Minibinder variants against a putative carbonic anhydrase/acetyltransferase

The target is a putative carbonic anhydrase/acetyltransferase of the isoleucine patch superfamily, from Nitrososphaerota.

Target sequence: MITGFNGITPQIPSSTYVAHSADVIGNVVLGNDVSVWHNSVIRGDFNSIVVEDSSNIQDNSVLHVDSNEPLHIGTNTTIGHGCIIHGCTIGNSCLIGMGSLIMNRAMIGSNCIIGAGTLITQDTKIPDNSIVLGRPGKISKQISQSDLEYINSNAKAYVALKNKYLNQ

Starting binder sequence: GLNLEEYFENLPEEVKEKFRKEIKEVVEEKLKEKGISIKDEEAYKKMENRVFQVLVTVYRGELQKKGKLTPEEQEETLKRAGRLL

Every structure and effect reported here rests on computed predictions rather than measurements.

Problem: Say we engineer Leu2Tyr into the binder. Gain, loss, or no real change in predicted binding?

Solution: No real change. Either side chain in this loop only grazes target Asn68, so the ring seems to add little. The starting design remains the running best.

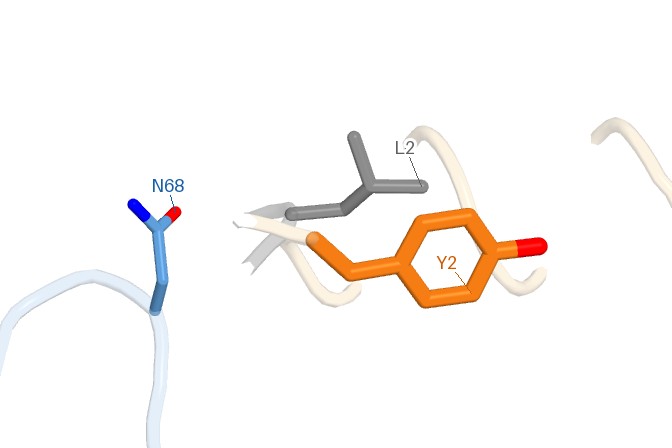
Leu2Tyr beside target Asn68, with the old side chain gray, the new one orange and the target's residues blue. Each close-up shows one of several predicted models, with close polar atoms joined by dashes; the text goes by what most predictions agree on, which may be fewer bonds.

Problem: Would Arg50Pro hurt the binder's modelled grip on the target?

Solution: Yes, severely. In helix 3, binder Arg50 rests against target Ile8 and hydrogen-bonds to the backbone of target Thr9 and Val28. The variant has no reliable placement. Proline cannot make those bonds and probably distorts the helix too.

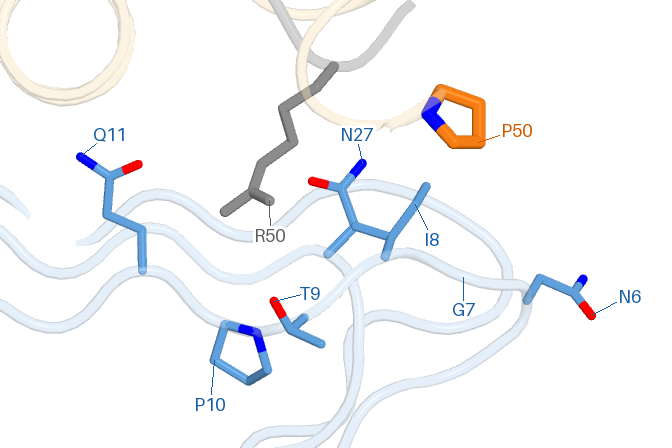
Arg50Pro, overlaid on the earlier pose, near target Ile8, Thr9 and Asn27.

Problem: Would ordering Asn49Val give me a better binder than I have now?

Solution: No, it is predicted to be worse. Binder Asn49, in helix 3, has no consistent target contact, and the variant's placement is uncertain, so contacts do not explain the loss.

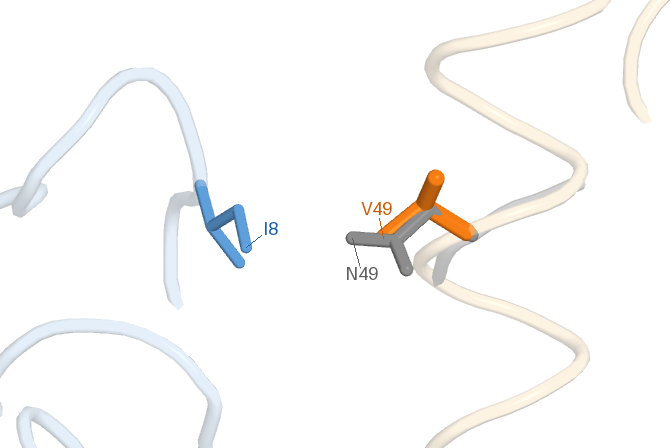
Asn49Val, overlaid on the earlier pose, near target Ile8.

Problem: Does Gly61Arg leave predicted binding intact?

Solution: No, it greatly impairs it. Binder Gly61, in helix 3, lies just beside target His72 and Thr89, and with arginine no dependable complex emerges. The helix may pass too close to the target here to fit a long side chain.

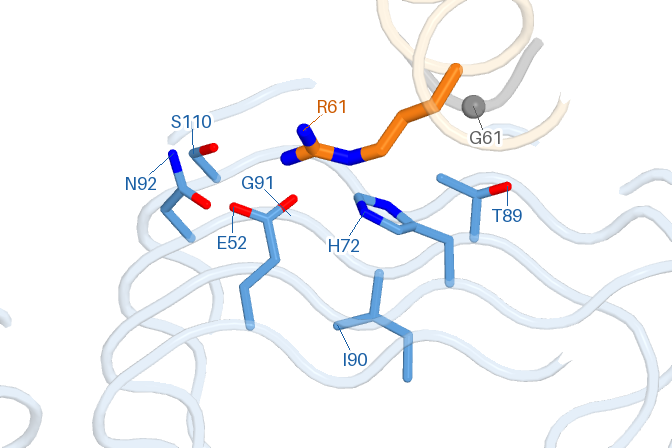
Gly61Arg among target Glu52, His72 and Thr89.

Problem: Rank Leu84Val plus Leu85Val against the running best: which is expected to bind more strongly?

Solution: The running best. Binder Leu84, in helix 4, lies against target Glu52, while the backbone of the binder's terminal Leu85 hydrogen-bonds to target Gln11. The variant's pose is unresolved. Shorter, beta-branched valines may suit this helix end poorly, though neither mutation can be blamed alone.

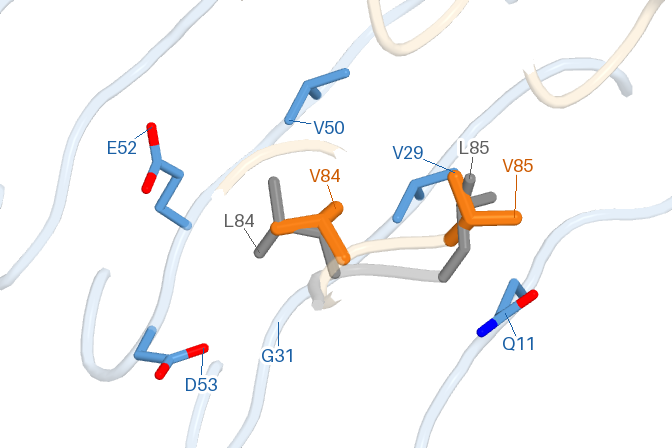
Leu84Val and Leu85Val, overlaid on the earlier pose, near target Gln11 and Glu52.

Problem: Is the Leu4Tyr variant worse at binding the target than the running best?

Solution: Yes, it is predicted to be worse. Binder Leu4, in helix 1, nestles against target Asn47 and Pro70. The variant cannot be placed with confidence, perhaps because tyrosine's rigid, hydroxyl-tipped ring fits that surface less well.

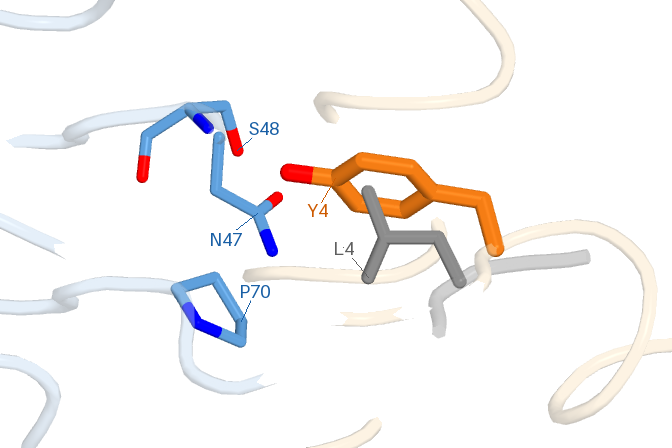
Leu4Tyr, overlaid on the earlier pose, near target Asn47, Ser48 and Pro70.

Problem: Say we engineer Lys65Arg into the binder. Gain, loss, or no real change?

Solution: A large gain in predicted binding. In helix 3, binder Lys65 touches target Gly91, whereas arginine lies against target Gly109 and hydrogen-bonds to target Ser110. Its flat guanidinium group, rich in hydrogen-bond donors, plausibly suits these loops better. This design becomes the running best.

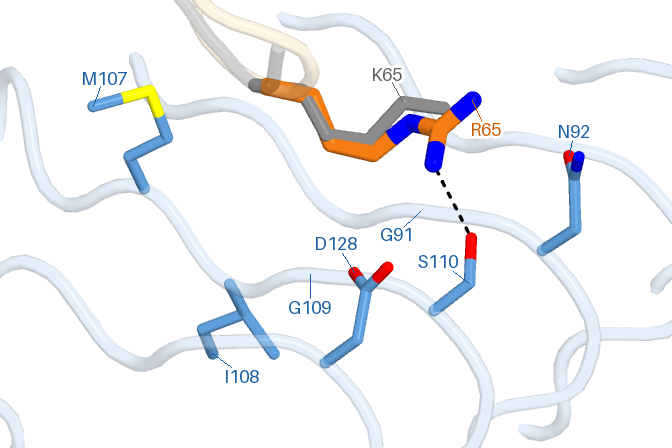
Lys65Arg among target Gly91, Gly109 and Ser110.

Problem: Would Gln53Asn hurt the binder's grip on the target?

Solution: Yes, it is expected to weaken binding. Binder Gln53, in helix 3, hydrogen-bonds to target Asn27, while the shorter asparagine only brushes target Asn27 and Ser48. Hydrogen bonds from binder Gly1 and Arg60 to target Asn68, and from binder Arg50 to target Val28, also disappear, suggesting a wider shift.

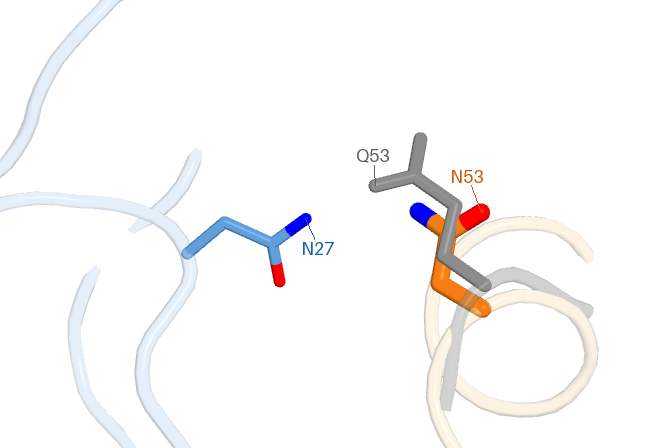
Gln53Asn beside target Asn27.

Problem: Would ordering Val58Tyr with Arg65Lys give me a better binder than I have now?

Solution: No, a far worse one in the prediction. Binder Val58, in helix 3, sits against target Val50 and His72, where tyrosine may be too bulky. The design also gives up the helpful arginine that reaches target Gly109 and Ser110. With its pose uncertain, the loss cannot be apportioned.

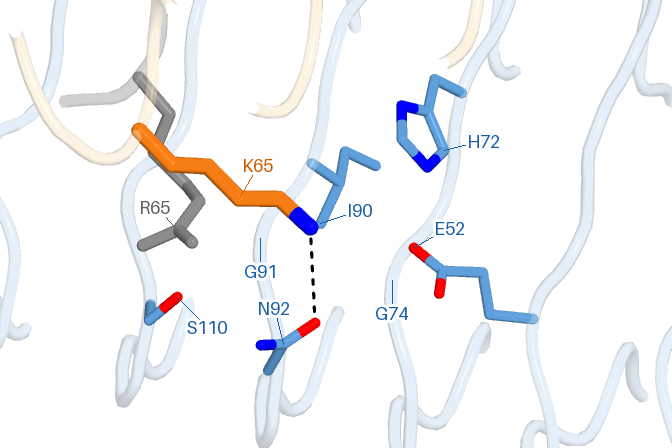
Arg65Lys near target His72, Gly91 and Ser110.

Problem: Does Lys46His with Arg60Glu leave binding intact?

Solution: No, computed binding falls sharply. Both positions lie in helix 3, but neither residue at 46 holds a target contact. Binder Arg60 hydrogen-bonds to the backbone of target Asn68 and leans on target Pro70, whereas glutamate merely skims target Asn47 and Ser48. Binder Gly1 and Asn3 also lose target Asn68, and binder Leu4 leaves target Pro70. Glutamate, unable to donate arginine's hydrogen bond, is the likelier cause, though it is not tested alone.

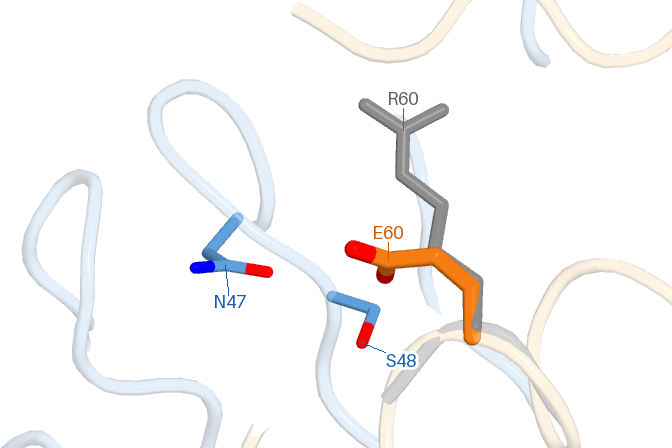
Arg60Glu near target Asn47 and Ser48, with the old binder overlaid on the new pose.

Problem: Rank Leu2Glu against the running best: which binds the target more strongly?

Solution: The running best is predicted to be stronger. Glutamate, like leucine, only grazes target Asn68, but the backbone of binder Gly1 loses its hydrogen bond to that residue. Since tyrosine is tolerated here, the negative charge may unsettle the loop.

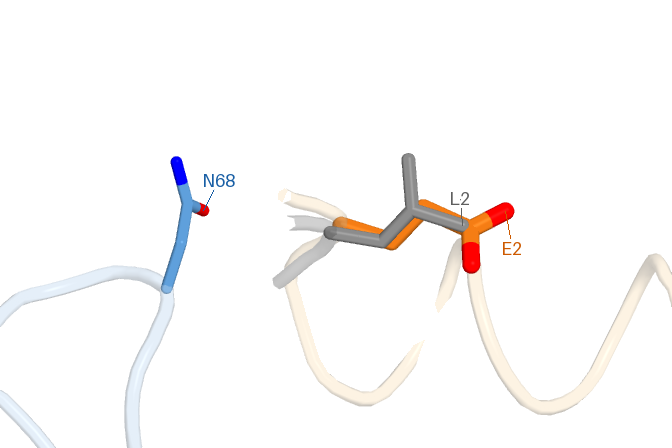
Leu2Glu beside target Asn68.

Problem: Is the design with Arg80Pro and Leu84Val worse at binding than the running best?

Solution: Yes, it is modelled as much worse. In helix 4, binder Arg80 forms a salt bridge with target Glu52, and binder Leu84 contacts target Glu52 and Gln11. No trustworthy pose emerges for the variant. Proline may break the helix, but valine could contribute too.

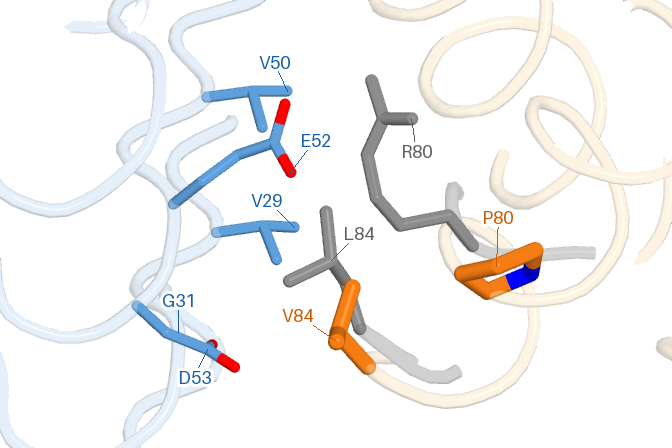
Arg80Pro and Leu84Val, overlaid on the earlier pose, near target Val50, Glu52 and Asp53.

Problem: Say we engineer Glu62Lys into the binder. Gain, loss, or no real change?

Solution: A predicted gain. Either residue at this helix 3 position makes only glancing contact with target His72, so the effect looks indirect. Binder Arg65 trades its hydrogen bond to target Ser110 for one to target His72 and settles against target Ile90 and Ile108, while binder Gln64 loses its bond to target Thr89. Reversing a nearby charge may redirect the arginine. This design, carrying Lys62 and Arg65, becomes the running best.

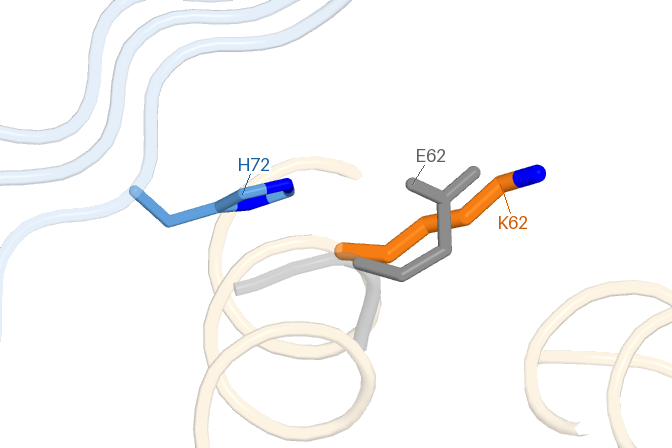
Glu62Lys beside target His72.

Problem: Would Val58Tyr on its own hurt the binder's grip?

Solution: Yes, predicted binding weakens greatly. Valine fits against target Val50 and His72, whereas tyrosine keeps His72 but swaps Val50 for packing and a hydrogen bond with target Glu52. Binder Arg50, Thr57 and Arg65 lose contacts with target Val28, Val50 and Ile90, respectively. The large ring seems to earn its new bond at its neighbours' expense.

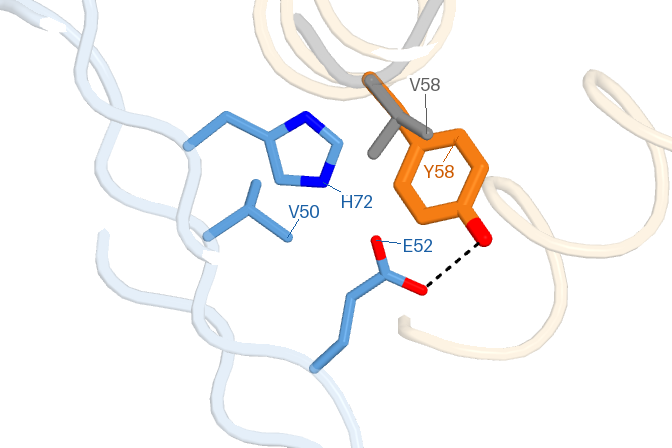
Val58Tyr among target Val50, Glu52 and His72.

Problem: Would ordering Gln53Asn with Gln64Ala give me a better binder than I have now?

Solution: Yes, it is predicted to be better. Binder position 53 again loses its hydrogen bond to target Asn27, as does binder Arg50 to target Val28. Farther along helix 3, Ala64 touches target Met107 just as glutamine does, so contacts do not explain the gain. Gln53Asn's earlier loss points toward the alanine, but the background differs and Gln64Ala is not tested alone. Both mutations join the running best.

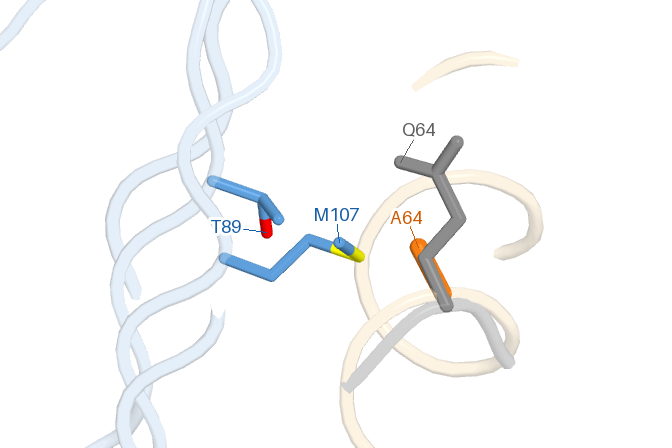
Gln64Ala near target Thr89 and Met107.

Problem: Does Asn53Tyr with Arg60Gln leave binding intact?

Solution: No, modelled binding suffers badly. Binder Tyr53, like asparagine, only skirts target Asn27 and Ser48, and now Ile8 too. Binder Gln60 stays against target Pro70 but lacks arginine's bond to the backbone of target Asn68, and binder Thr57 loses its packing with target Ser48. Added bulk at 53, shorter reach at 60, or both may be responsible.

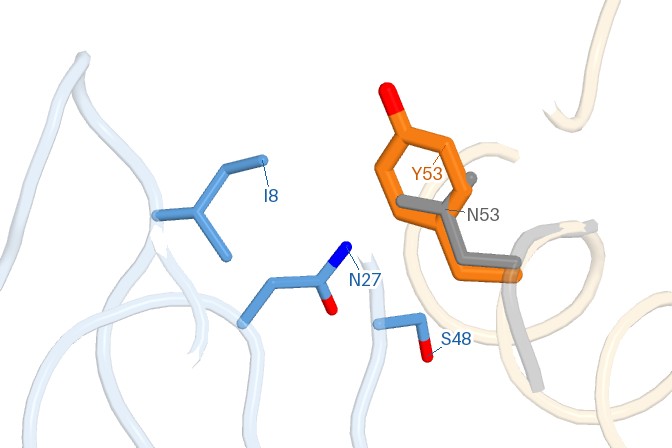
Asn53Tyr near target Ile8, Asn27 and Ser48.

Problem: Rank Arg80Ala against the running best: which binds more strongly?

Solution: Neither; they are predicted to be about equivalent. Alanine gives up the salt bridge to target Glu52 and makes no lasting contact, so that bridge appears dispensable. The running best is unchanged.

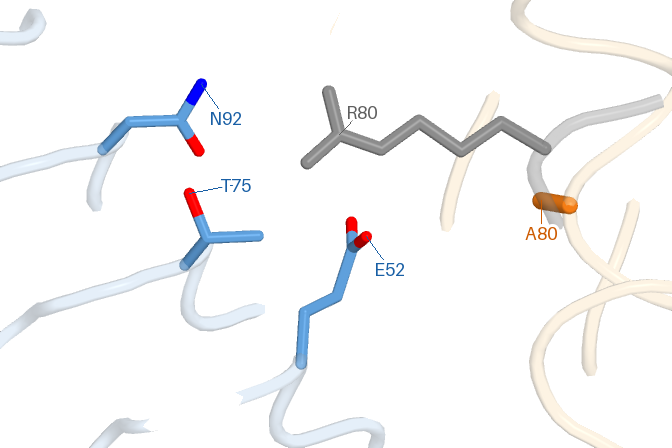
Arg80Ala near target Glu52, Thr75 and Asn92.

The best design overall carries Gln53Asn, Glu62Lys, Gln64Ala and Lys65Arg. It has a confidently modelled interface and is predicted to bind far better than the start.

Final binder sequence: GLNLEEYFENLPEEVKEKFRKEIKEVVEEKLKEKGISIKDEEAYKKMENRVFNVLVTVYRGKLARKGKLTPEEQEETLKRAGRLL

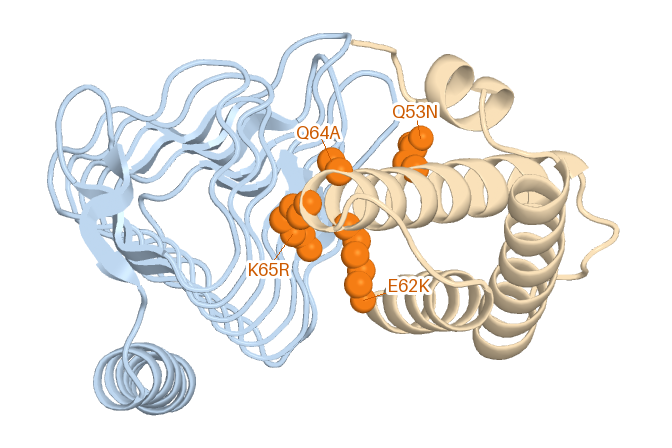
The final complex, with the target pale blue, the binder pale orange and side chains that differ from the start as orange spheres.

The predictions favor an interface carried by binder helix 3. They prefer arginine at 65, lying along target Thr89 to Gly91 and bonding to target His72, with lysine rather than glutamate at binder position 62. The middle of the helix appears to need compact residues: Val54 on target Val29, Thr57 on target Ser48 and Val50, Val58 on target Val50 and His72, and Gly61 beside target Thr89. Binder Arg50 and Arg60 supply long hydrogen-bond donors to the target's backbone, while binder Asn53 and Ala64 are supported only as a pair. At the edges, the predictions favor keeping binder Leu4 against target Pro70 and the terminal leucines near target Gln11 and Glu52.

In the binder, they disfavor bulk at 58 and 61, tyrosine at 4, glutamate at 2 and valine at 49, along with the designs that replace Arg60 or put proline into an interface helix.